# Fitting a helical minibinder to LSm3

A phenylalanine on a beta strand, flanked in sequence by a methionine and an arginine a short way off, is the landmark of this site on the target, U6 snRNA-associated Sm-like protein LSm3.

Target sequence: MADETEQVPAINVKEPLDLIRLSLDERIYVKMRNERELRGRLHAYDQHLNMVLGEAEETVTTVEIDEETYEEVYRTTKRNISMLFVRGDGVILVSPPSMRAPI

Starting binder, 92 residues: SKKVREKVIKFLEEVGEELLELEDEIKTPKYRRKLRKLREEAMEVFNEAIDELEEEIEEAEDNEELLMELAFLKMVRNVMRRFFKQSKKEAQ

The binder's first helix lay against that residue, the target's Phe85, and the nearby loop residue Arg87. Its third helix crossed the target's strands around Ala44, Val52 and Met83. All structures and outcomes here were computed, and none has been tested experimentally. Each variant made one change to the parent, the best design up to that point, and was compared with it.

## 1. V76F

Val76, in the binder's third helix, rested against the target's Val52. With phenylalanine there, computed binding went down. No reliable pose emerged, perhaps because the ring needed more room than the valine had occupied.

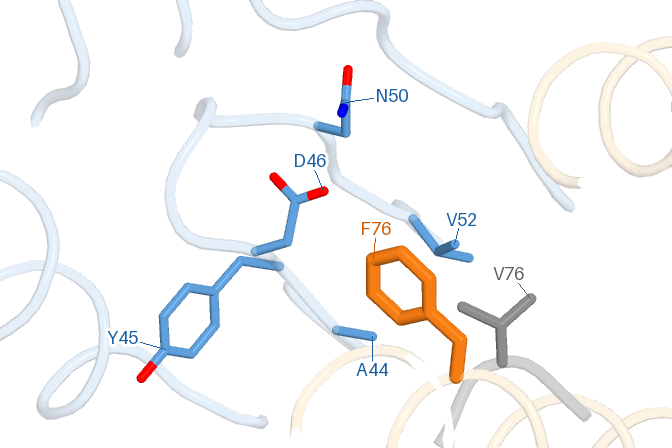
V76F, with the old side chain in gray, the new one in orange, and target residues Ala44, Tyr45, Asp46, Asn50 and Val52 in blue. Here and below, any dashes link polar atoms that lie close in one sampled model; the description keeps to bonds found in a majority of the models.

## 2. F72L

Leucine replaced the binder's Phe72, which reached from the third helix across the target's Ala44, Tyr45, Asp46 and Asn50. Computed binding fell, and the binder's placement became uncertain. Leucine is also hydrophobic, but it probably could not cover this patch as a broad, flat ring did.

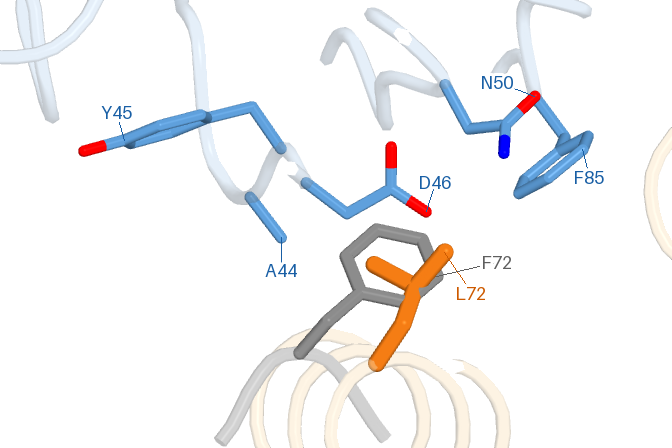
F72L beside target residues Ala44, Tyr45, Asp46, Asn50 and Phe85.

## 3. L12Y

In the first helix, Leu12 touched the target's Phe85. Changing it to tyrosine lowered computed binding and left no dependable pose. Aromatic rings can pair well, but this space may have been too tight for a second one.

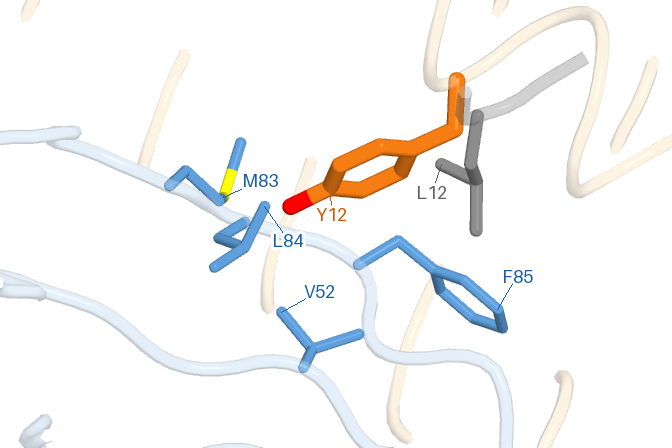
L12Y with target residues Val52, Met83, Leu84 and Phe85.

## 4. V79R

Val79, a third-helix residue lying against the target's His43, became arginine. Computed binding dropped, and the complex could not be modelled with confidence. A long, charged side chain plausibly fitted poorly where a compact one had sat.

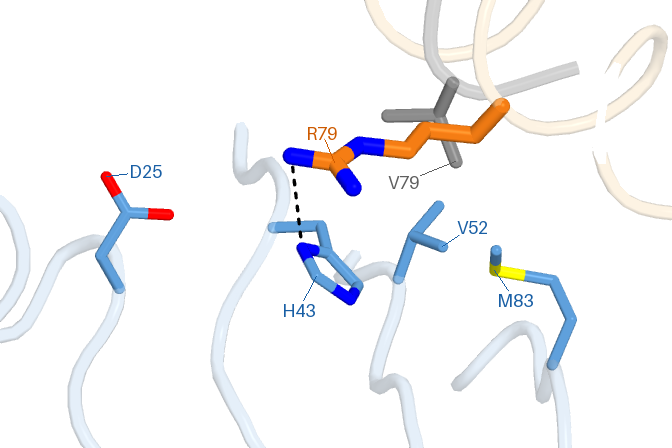
V79R near target residues Asp25, His43, Val52 and Met83.

## 5. I9L

Ile9 in the first helix contacted the target's Phe85 and Arg87. Its isomer leucine left computed binding about level, so the parent was retained. Leu9 touched Phe85 and Asn50, while the binder's Glu13 picked up contact with Phe85. The position seemed to accept either shape of this hydrophobic side chain.

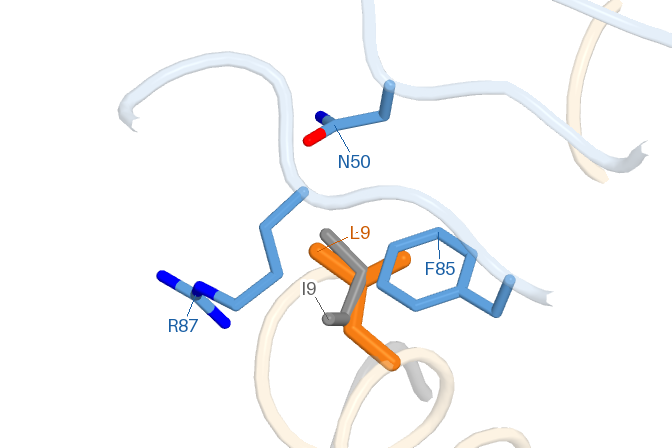
I9L among target residues Asn50, Phe85 and Arg87.

## 6. L12W

Tryptophan took the place of the binder's Leu12, next to the target's Phe85. Computed binding declined, with no trustworthy pose to inspect. Together with the tyrosine result, this suggested that position 12 had little room for large rings.

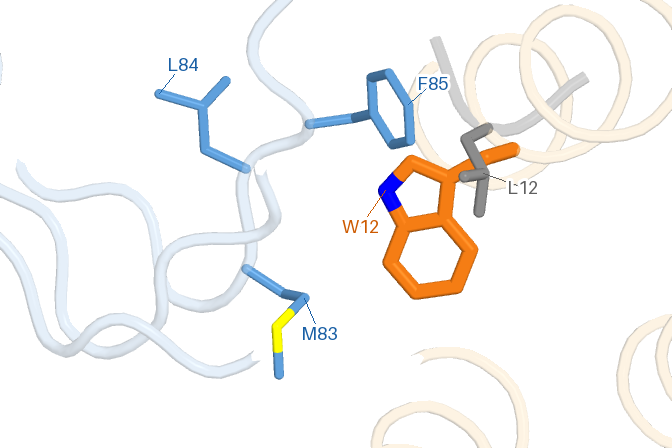
L12W alongside target residues Met83, Leu84 and Phe85.

## 7. V79L

The binder's Val79, in contact with the target's His43, was enlarged by one carbon to leucine. This sent computed binding down and left the docking in doubt. Since leucine and arginine both did worse than valine, size or shape was a likelier cause than charge alone.

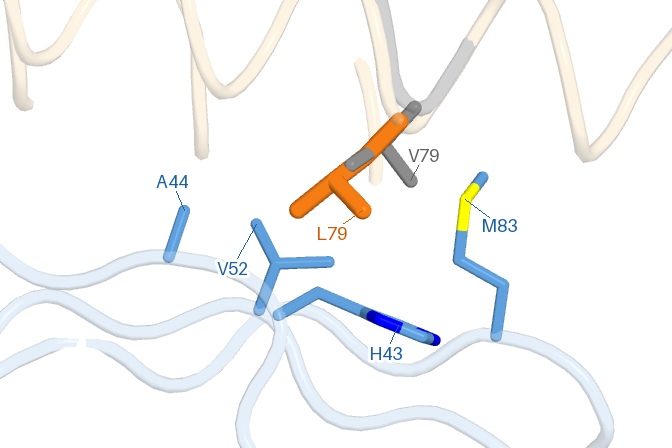
V79L laid onto the parent's pose, with target residues His43, Ala44, Val52 and Met83.

## 8. R5K

Arg5, early in the first helix, leaned on the target's His48. When it became lysine, computed binding went up, and this variant became the parent. Lys5 traded the His48 contact for a salt bridge with the target's Asp46, while the binder's Ile9 lost touch with Arg87. Both side chains are positive, so the gain probably came from where lysine placed its charge.

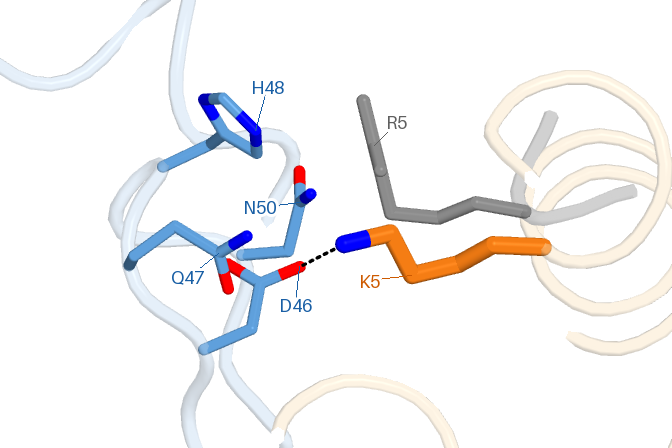
R5K with target residues Asp46, Gln47, His48 and Asn50.

## 9. E6K

Glu6 in the first helix formed a salt bridge with the target's Arg87. Reversing its charge with lysine reduced computed binding. The pose was unreliable, but a reasonable inference is that an attraction had been replaced by repulsion between like charges.

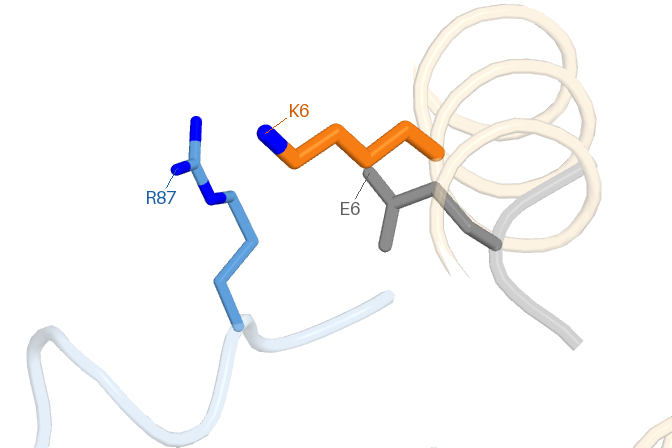
E6K and the target's Arg87.

## 10. I9S

The binder's Ile9, now touching only the target's Phe85, was changed to serine. Computed binding went down. Ser9 still reached Phe85, the binder's Glu65 gained a hydrogen bond to the target's His48, and Phe72 gained contact with the target's Asn50. These additions apparently did not repay the loss of the hydrophobic bulk that isoleucine or leucine supplied.

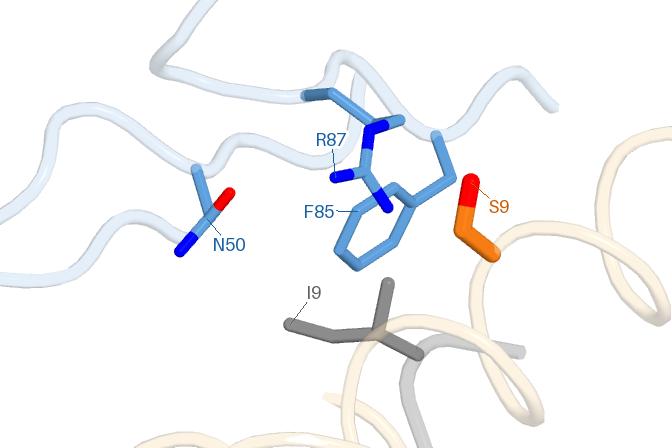
I9S near target residues Asn50, Phe85 and Arg87.

## 11. E6H

Histidine was substituted for the binder's Glu6, a salt-bridge partner of the target's Arg87. The result was lower computed binding and no settled pose. Histidine is mostly neutral, so losing the negative charge could explain both changes at this position, even without repulsion.

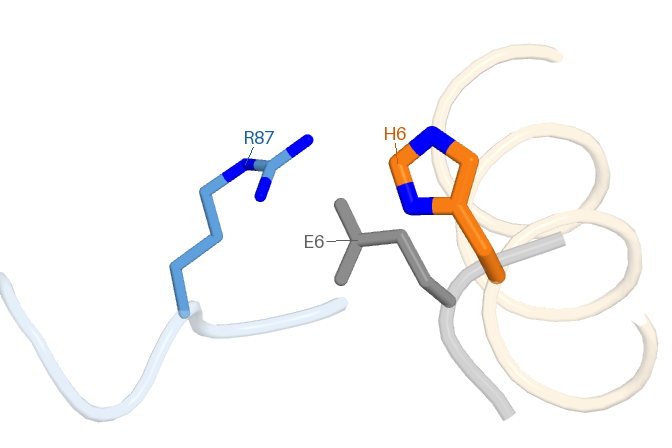
E6H beside the target's Arg87.

## 12. E13I

Glu13, further along the first helix, both lay against the target's Arg87 and formed a salt bridge with it. Computed binding decreased with isoleucine in its place. Ile13 touched the target's Phe85 instead, a hydrophobic contact that seemed to be worth less than the charge pair.

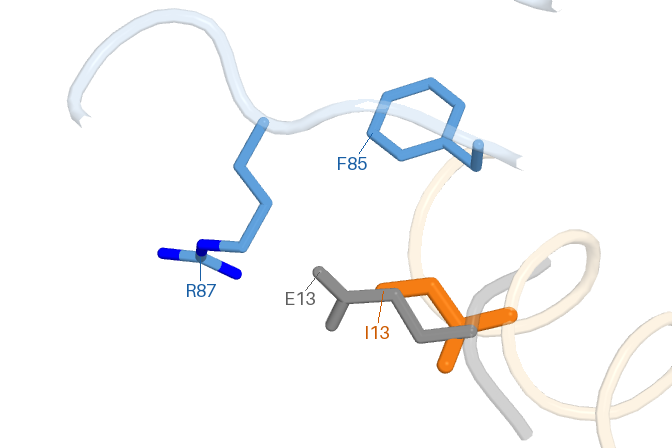
E13I with target residues Phe85 and Arg87.

## 13. G16F

Gly16 in the first helix had no consistent contact with the target. On changing it to phenylalanine, computed binding rose sharply, and the variant became the new parent.

The ring lay across the target's Met83, Leu84 and Phe85. The binder's Glu13 also gained contact with Phe85, although Val76 lost its contact with Val52. Phe16 probably filled a vacant space over a hydrophobic stretch of strand, shielding it from water. Replacing flexible glycine may also have steadied the helix.

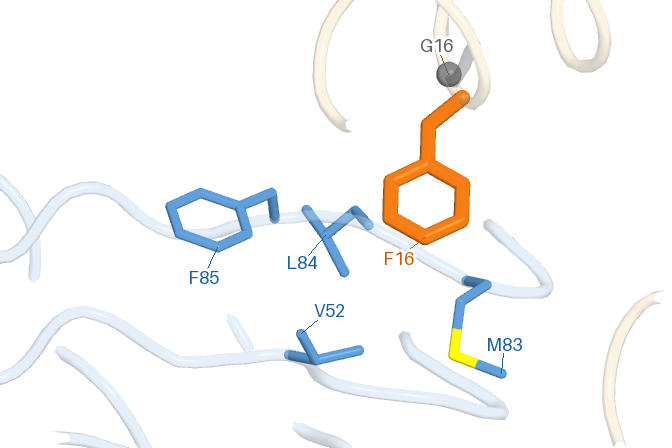
G16F among target residues Val52, Met83, Leu84 and Phe85.

## 14. M75R

Met75 in the third helix, which touched the target's Ala44, became arginine. Computed binding was essentially unchanged, and the parent kept its methionine.

Arg75 contacted the target's Leu24, formed a salt bridge with Asp25 and hydrogen-bonded to the backbone of His43. Elsewhere, the binder's Leu20 met the target's Ile81, and its Glu23 hydrogen-bonded to the side chain and backbone of Ser82, while its Phe72 parted from Phe85. The added contacts did not explain the flat result, though the cost of stripping water from polar groups may have offset them.

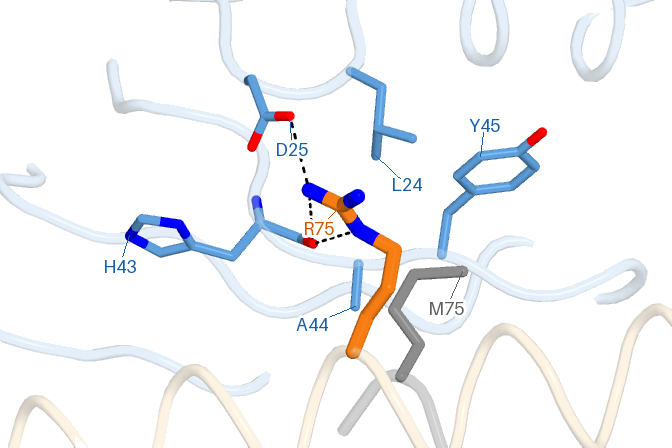
M75R with target residues Leu24, Asp25, His43, Ala44 and Tyr45.

## 15. F72N

In this parent, the binder's Phe72 covered the target's Tyr45, Asp46 and Phe85. Replacing it with asparagine drove computed binding steeply down. The binder adopted a different pose, in which Asn72 hydrogen-bonded to the backbone of the target's Met83. As with leucine earlier, the likely cause was the loss of a ring that anchored the third helix.

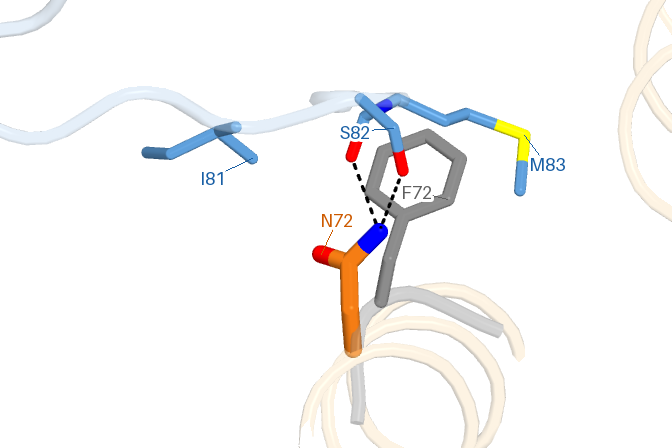
F72N, with the parent laid onto the new pose, beside target residues Ile81, Ser82 and Met83.

## 16. M68E

Met68 in the third helix rested on the target's loop residue Gln47. Glutamate there raised computed binding, and the change was kept. Glu68 formed a hydrogen bond with Gln47, and the binder's Val76 regained contact with Val52. A carboxylate likely suited the glutamine's polar amide better than methionine had.

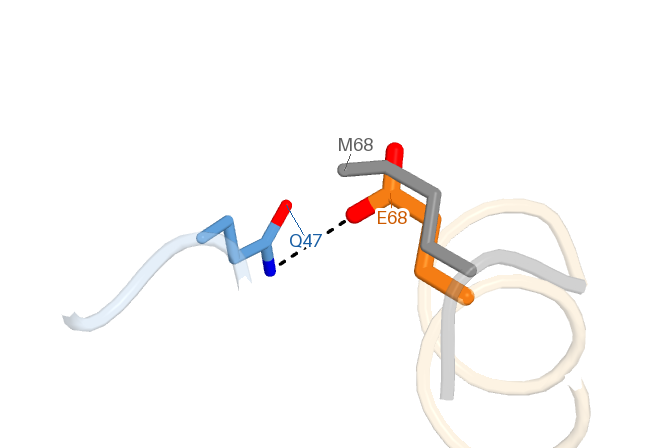
M68E and the target's Gln47.

## The best design and what the target wants

The best design carried R5K, G16F and M68E, and its computed binding was far above that of the start, with a confidently predicted interface.

Final sequence: SKKVKEKVIKFLEEVFEELLELEDEIKTPKYRRKLRKLREEAMEVFNEAIDELEEEIEEAEDNEELLEELAFLKMVRNVMRRFFKQSKKEAQ

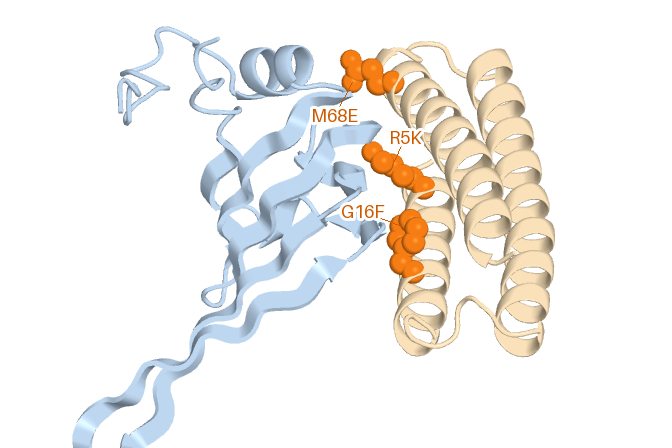
The whole final complex, with the target in pale blue, the binder in pale orange, and the side chains changed by R5K, G16F and M68E as orange spheres.

The predictions favor a hydrophobic core over the target's Met83, Leu84 and Phe85. On the binder, this means phenylalanine at position 16, the source of the largest gain, and another at 72, spanning from the target's Ala44, Tyr45 and Asp46 to Phe85. Around these rings they favor aliphatic side chains: isoleucine or leucine at 9, leucine at 12, and valines at 76 and 79. The binder's Phe83 also touched the target's Met83 but was never varied, and position 75 accepted methionine or arginine.

Around that core, the predictions favor matched polar partners: Lys5 for the target's Asp46, Glu6 and Glu13 for its Arg87, and Glu68 for its Gln47. They argue against removing either acid facing Arg87, putting a small polar residue at 9, giving up the ring at 72, or enlarging 12, 76 or 79. Added bulk raised computed binding at a position that had lacked steady target contact, and lowered it at those three, where a side chain already met the target.